The target is Coil containing protein.

Target sequence: MSNPSINPINHYQNQVKKVHEMVESVGFTLDEICTNEWENTYQILDGEEVIFSTKAITITSARPQIRAFVEGYKYRDKEAWKI

Starting binder sequence: GPEEEERARELLLGTISEVVEKLEKEAREEYAKYGKVSEEVGERLIKESERRFAELVEKRAKERGVRISAESLRKHANMLLGTLELTIEDINAQ

This is the structural model for those sequences.
Amino acid sequence: MSNPSINPINHYQNQVKKVHEMVESVGFTLDEICTNEWENTYQILDGEEVIFSTKAITITSARPQIRAFVEGYKYRDKEAWKI
Amino acid sequence: GPEEEERARELLLGTISEVVEKLEKEAREEYAKYGKVSEEVGERLIKESERRFAELVEKRAKERGVRISAESLRKHANMLLGTLELTIEDINAQ
């Protein structure tokens, strides 16, 4: 009997939730906007202001750019406190 | 109505799970054989899975008498693709 797969939809949804939580951990929100049949726009907002935007087919393919933005923000925030 | 929407959701999610499980098995077999799922093989498996999903949804929707909106179908097709990508990514990260 092969190892049964973990519920892949739940796993995917947990990863989506983790991406949202990553953005929220620095005080922002993540929005997904359906751009067209094949593409979404992922926006990071500070309140109502869009401060980052990227296009990808899925949140899985957008994740590296979202992570890079959040990590870059964290780095700059740390540098501000060194004064 | 709400009951029909729930039946549509159950059909779509169940079909996603089935299609993803088949791709996972194929991708794990590829990994076991070659130590990776190459980009070319991964793309082929994903496209085959998307075709299978569309065929099964059409068949099952007709069999069960369930209408599925274009919006709902797009949402779940996108969920399928994101799940398939994550599945292959996780296998290759071993």

All structures and effects described here come from computation, and none was measured in an experiment.

## Design 1: positions 22 and 43

The replacements are K to P at position 22, in the binder's first helix, and E to M at position 43, in its second. Neither original residue touches the target consistently. Together they are predicted to strengthen binding, and this design becomes the current lead.

The new side chains make no lasting contact either, but binder E50 now rests against target W38, while binder L81 leaves target T58. The gain may be indirect, and cannot be assigned to either replacement.

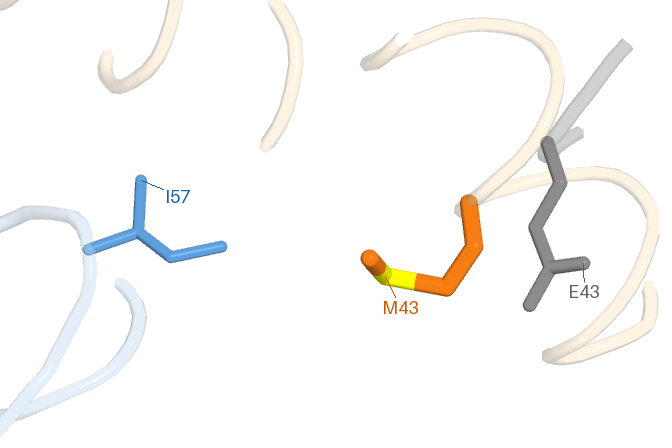
E to M at position 43 near target I57, with the old side chain gray, the new one orange and target residues blue. The close-ups each come from a single predicted structure, whose polar contacts are dashed; the text goes by what most predictions agree on, which may be fewer bonds.

## Design 2: positions 74 and 85

In the third helix, we have R to S at position 74 and E to G at position 85. R74 lies against target C34 and hydrogen-bonds to target N40 and the backbone of N36, E37 and E39. E85 hydrogen-bonds to target T58 and leans on T60.

Predicted binding is far weaker, and the binder cannot be placed reliably. Both replacements remove long polar side chains, so lost hydrogen bonds are a likely cause.

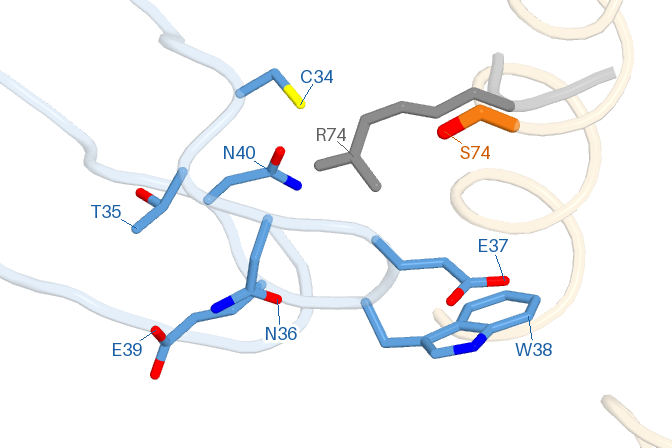
R to S at position 74, overlaid on the earlier pose beside target C34 through N40.

## Design 3: positions 74 and 90

Next come R to Q at position 74, the arginine bound along the target's C34 to N40 stretch, and D to M at position 90, whose aspartate hydrogen-bonds to target H11. The modelled interaction gets much weaker.

Q74 only grazes C34, and M90 touches H11 without a hydrogen bond. Binder N78 trades the target's I57 backbone for N40. Glutamine probably lacks arginine's reach and range of donors, though either replacement could be responsible.

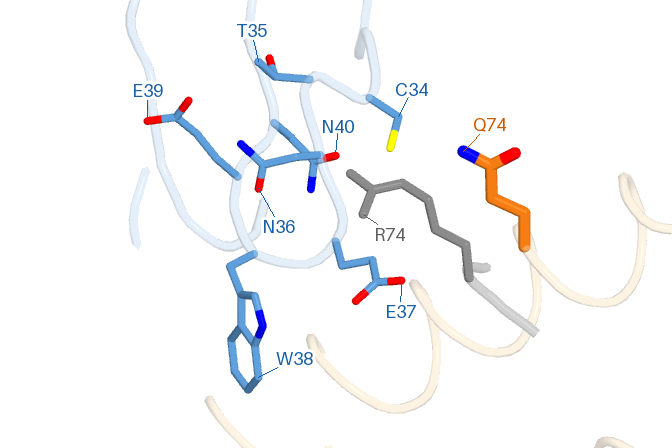
R to Q at position 74, with target C34 through N40.

## Design 4: position 85

E to K at position 85 reverses the charge of the side chain that meets target T58 and T60. This is expected to reduce affinity.

The binder shifts, with K85 now against target W38 and I57 and hydrogen-bonded to N40 and the E37 backbone. The second helix gains contacts, but binder R74 loses target C34 and N36. Lysine cannot accept hydrogen bonds as glutamate does, and its new partners apparently do not compensate.

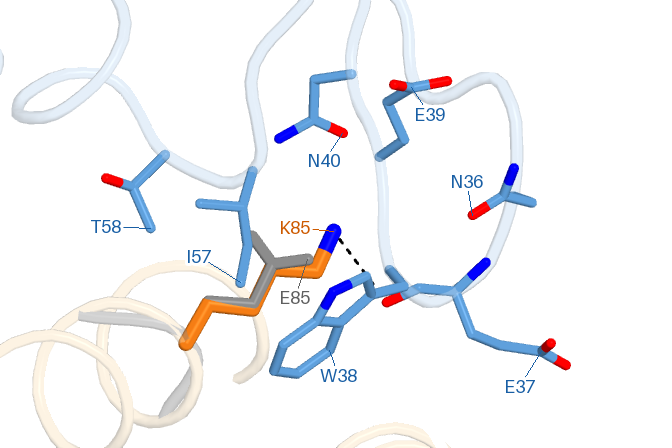
E to K at position 85, with the old binder overlaid on the new pose near target N36 through N40, I57 and T58.

## Design 5: positions 74 and 82

This design pairs R to W at position 74 with G to W at position 82. R74 binds the target's C34 to N40 stretch, and the G82 backbone hydrogen-bonds to target T60. The pair is predicted to weaken binding severely.

No dependable pose emerges. Glycine probably lets the helix approach T60 closely, leaving little room for tryptophan, but the loss of arginine could be enough by itself.

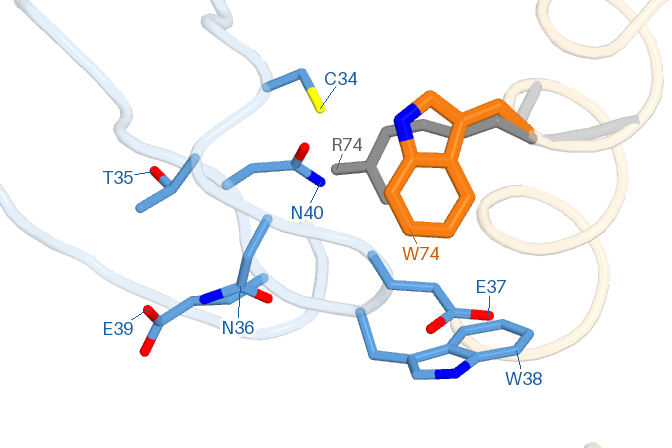
R to W at position 74, overlaid on the earlier pose beside target C34 through N40.

## Design 6: positions 24 and 85

Here we have E to F at position 24, which only brushes target S2 and P8, and E to S at position 85, the partner of target T58 and T60. The design underperforms in silico.

F24 settles against P8, but S85 scarcely reaches T58, and binder R74 loses target C34, N36 and N40. Serine may be too short to stand in for glutamate, although its effect is not isolated.

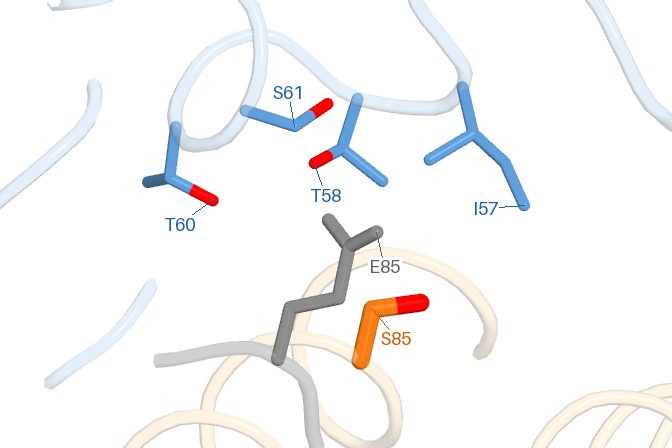
E to S at position 85, with target I57, T58, T60 and S61.

## Design 7: position 85

E to Q at position 85 keeps the shape of the side chain facing target T58 and T60 while removing its charge. Predicted binding is much weaker, and the binder's placement becomes uncertain.

With no second replacement involved, this suggests that the carboxylate itself matters. The contacts do not explain why glutamine fares worse than lysine.

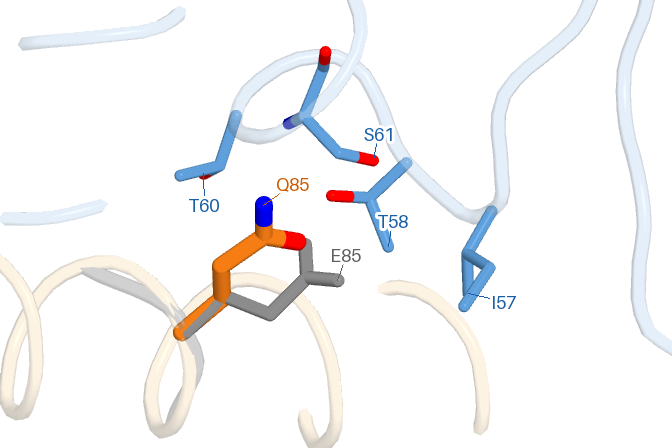
E to Q at position 85, overlaid on the earlier pose near target I57, T58, T60 and S61.

## Design 8: positions 78 and 83

The replacements, both in the third helix, are N to H at position 78 and T to D at position 83. N78 hydrogen-bonds to the target's I57 backbone, and T83 nestles against target P8, I9 and Y12. They are expected to reduce affinity sharply.

The model finds no convincing arrangement. Aspartate would bring charge into a largely nonpolar patch, and histidine may not reproduce asparagine's hydrogen-bond geometry.

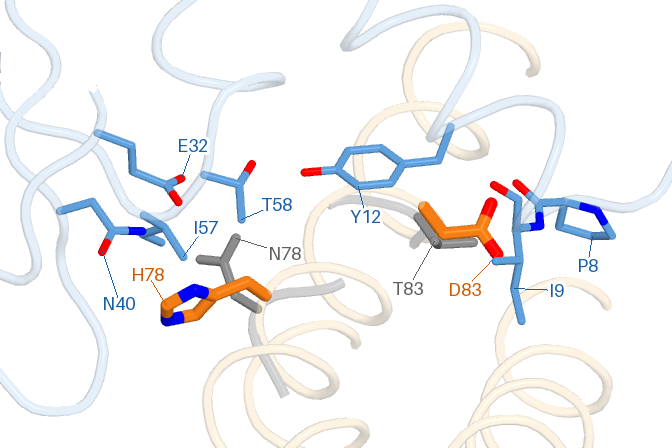
N to H at position 78 and T to D at position 83, overlaid on the earlier pose near target P8, I9, Y12, E32, N40, I57 and T58.

## Design 9: positions 74 and 86

R to G at position 74 removes the side chain along target C34 to N40. It comes with L to M at position 86, where leucine sits against H11, Y12 and Q15 of a target helix. The modelled interaction gets far weaker, with no trustworthy pose.

Every design lacking R74 has fared badly, so this says little about methionine itself.

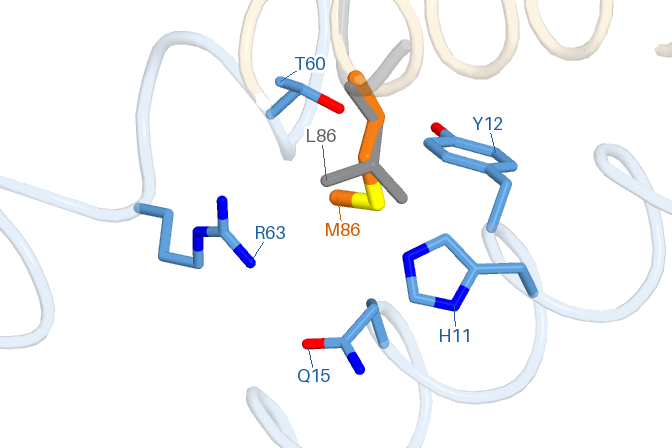
L to M at position 86, with target H11, Y12, Q15, T60 and R63.

## Design 10: positions 24 and 90

We now take E to T at position 24, at the fringe of target S2 and P8, and D to E at position 90, the hydrogen-bond partner of target H11. Predicted binding is stronger, making this the current lead.

T24 stays clear of the target, while E90 keeps the hydrogen bond and also lies against H11. In the second helix, binder M43 reaches target I57, and binder I46 and K47 meet target W38. Glutamate's extra length may let the binder seat better, though the replacements are not separated.

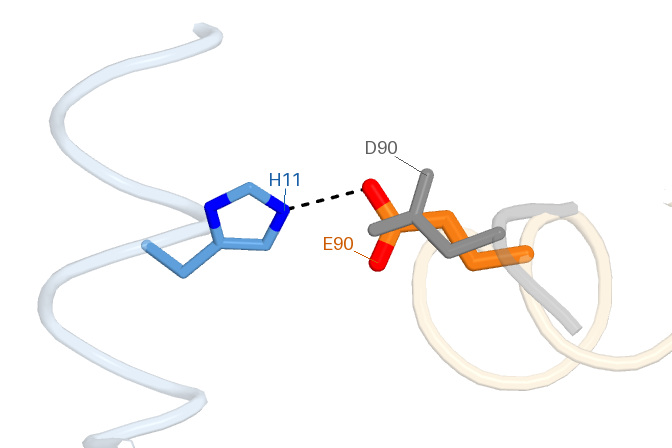
D to E at position 90, with target H11.

## Design 11: positions 79 and 86

This design combines M to R at position 79 with L to A at position 86, both in the third helix. M79 covers target I9 and Y12, and L86 covers H11, Y12 and Q15. It underperforms badly in silico.

The pose is unresolved. Adding a charge on one side of Y12 and removing bulk on the other probably spoils the hydrophobic contact.

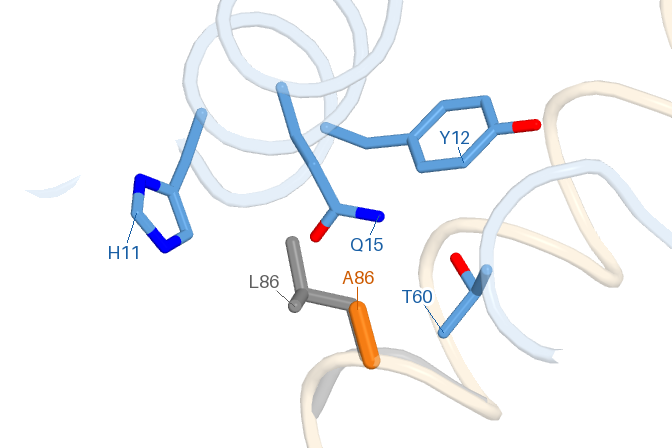
L to A at position 86, overlaid on the earlier pose near target H11, Y12, Q15 and T60.

## Design 12: positions 81 and 90

The replacements are L to M at position 81, which touches target W38 and I57, and E to Q at position 90, which binds target H11. They are predicted to weaken binding greatly, and no reliable complex is obtained.

Both look conservative, but leucine's branched shape or glutamate's charge may matter. The pair cannot tell us which.

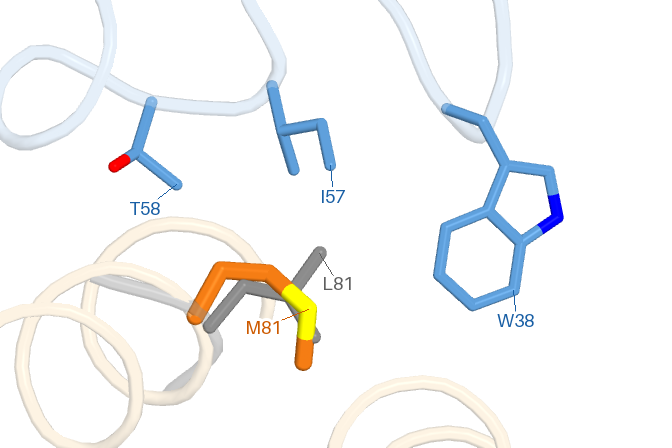
L to M at position 81, overlaid on the earlier pose near target W38, I57 and T58.

## Design 13: position 86

L to F at position 86 enlarges the side chain against target H11, Y12 and Q15. The modelled interaction gets weaker.

F86 keeps those partners and adds T60. However, binder M79 loses target Y12, L81 loses I57, and G82 loses its hydrogen bond to T60. The ring probably props the helix away from the surface.

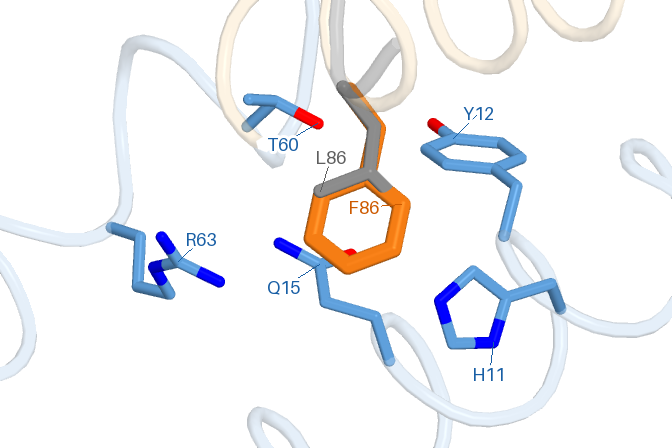
L to F at position 86, with target H11, Y12, Q15, T60 and R63.

## Design 14: positions 47 and 81

Next are K to I at position 47, which lies against target W38, and L to E at position 81, which contacts both W38 and I57. A large drop in affinity is expected, and the binder has no well-defined position.

A carboxylate beside these hydrophobic residues would be costly to bury, although the lysine replacement may contribute too.

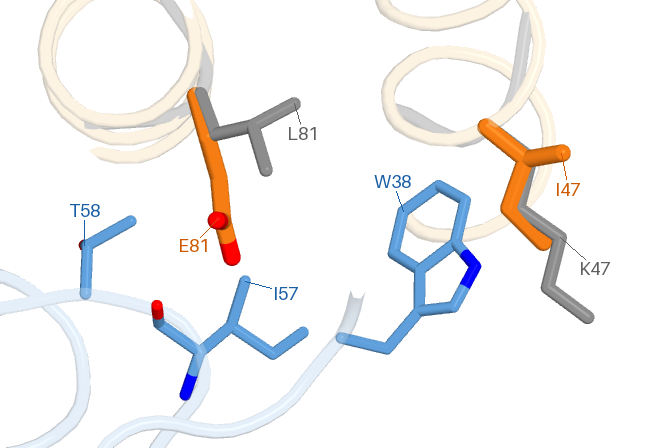
L to E at position 81 and K to I at position 47, overlaid on the earlier pose near target W38, I57 and T58.

## Design 15: positions 79 and 86

M to L at position 79 and L to I at position 86 reshape the side chains against target I9, H11, Y12 and Q15 while keeping them hydrophobic. Predicted binding is far weaker.

Both keep their partners, with L79 adding target Q13 and I86 adding T60. Yet the hydrogen bonds from binder N78 to target I57 and from G82 to T60 disappear, as does binder T83's contact with Y12. As with phenylalanine, a different shape here seems to disturb the helix's seating.

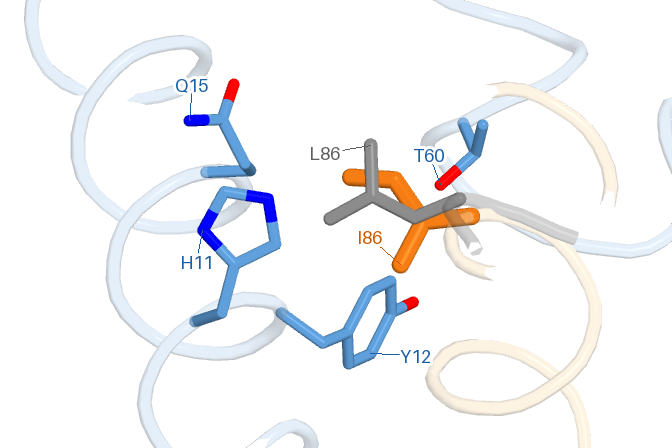
L to I at position 86, with target H11, Y12, Q15 and T60.

## Design 16: position 50

E to H at position 50 changes a second-helix residue that touches target W38 and sits near the negatively charged target E37. This is expected to enhance affinity, and it becomes the current lead.

H50 contacts both E37 and W38, and binder E85 gains a hydrogen bond to the target's S61 backbone. Histidine probably relieves charge repulsion while offering a ring to the tryptophan.

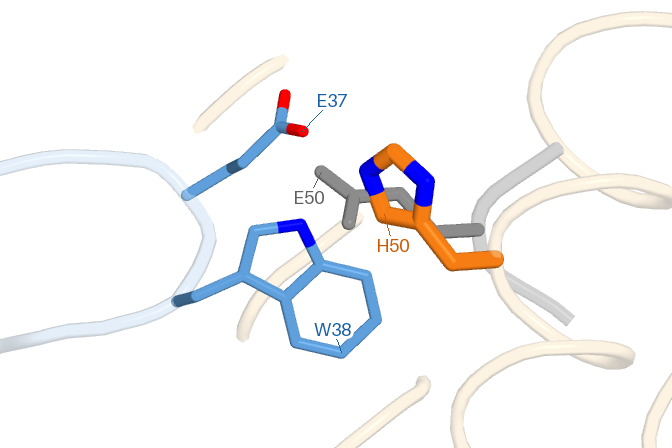
E to H at position 50, with target E37 and W38.

## Design 17: position 42

G to A at position 42 adds a methyl group at a second-helix site without persistent target contact. Predicted binding is essentially unchanged, so the current lead stays. Alanine does not engage the target either, which likely explains the indifference.

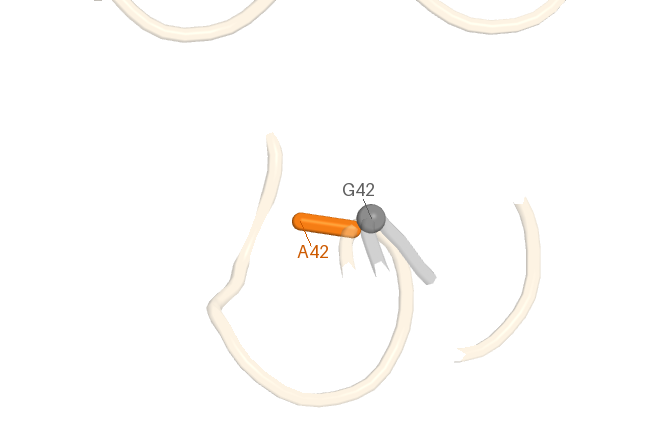
G to A at position 42, with no target residue close enough to be drawn.

## Design 18: positions 1 and 46

The replacements are G to S at position 1, at the binder's tip and off the interface, and I to L at position 46, against target W38. The design performs about equally in silico and is not carried forward.

S1 makes no lasting contact, and L46 preserves the one with W38, though binder E85 loses its bond to the target's S61 backbone. Either aliphatic shape seems to suit this position.

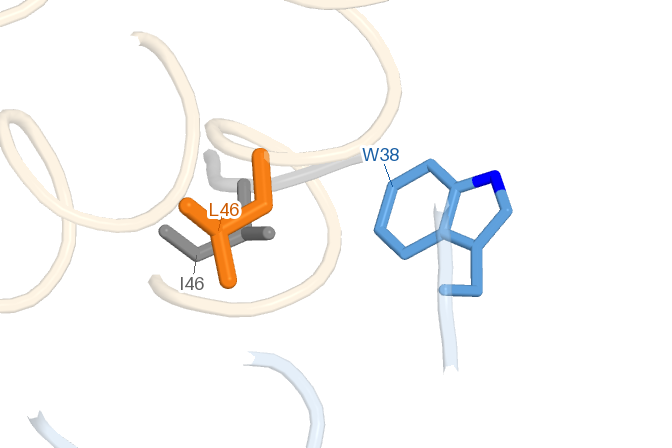
I to L at position 46, with target W38.

## What this target wants

The best binder is design 16, carrying P22, T24, M43, H50 and E90. Its modelled interface is confident, and its predicted binding is far stronger than that of the start.

Final binder sequence: GPEEEERARELLLGTISEVVEPLTKEAREEYAKYGKVSEEVGMRLIKESHRRFAELVEKRAKERGVRISAESLRKHANMLLGTLELTIEEINAQ

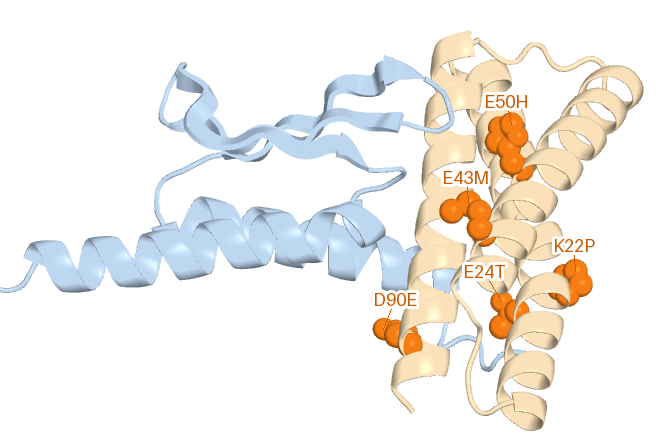
The final complex, with the target pale blue, the binder pale orange and side chains that differ from the start as orange spheres.

The predictions favor a closely seated third helix. Binder M79, T83 and L86 fit around target Y12, with L13 and I16 from the first helix covering target I9. Binder L81 meets target W38 and I57, while N78 and G82 hydrogen-bond to the target's I57 backbone and T60. Shape appears to matter as much as hydrophobicity, with leucine the best residue tried at 86.

Among polar residues, they favor glutamate at 85 for target T58 and S61, and at 90 for target H11. Binder E89 forms a salt bridge with target R63, but is untested. R74 is worth keeping, though it is never replaced alone and its only clear contact in the final model is target C34.

On the second helix, the predictions favor histidine at 50 beside target E37 and W38, accept isoleucine or leucine at 46, and place M43 against target I57. They argue against an acid facing E37 and against replacing E85. Less certainly, since these replacements come in pairs, they disfavor bulk at 82 and charge at 79, 81 or 83.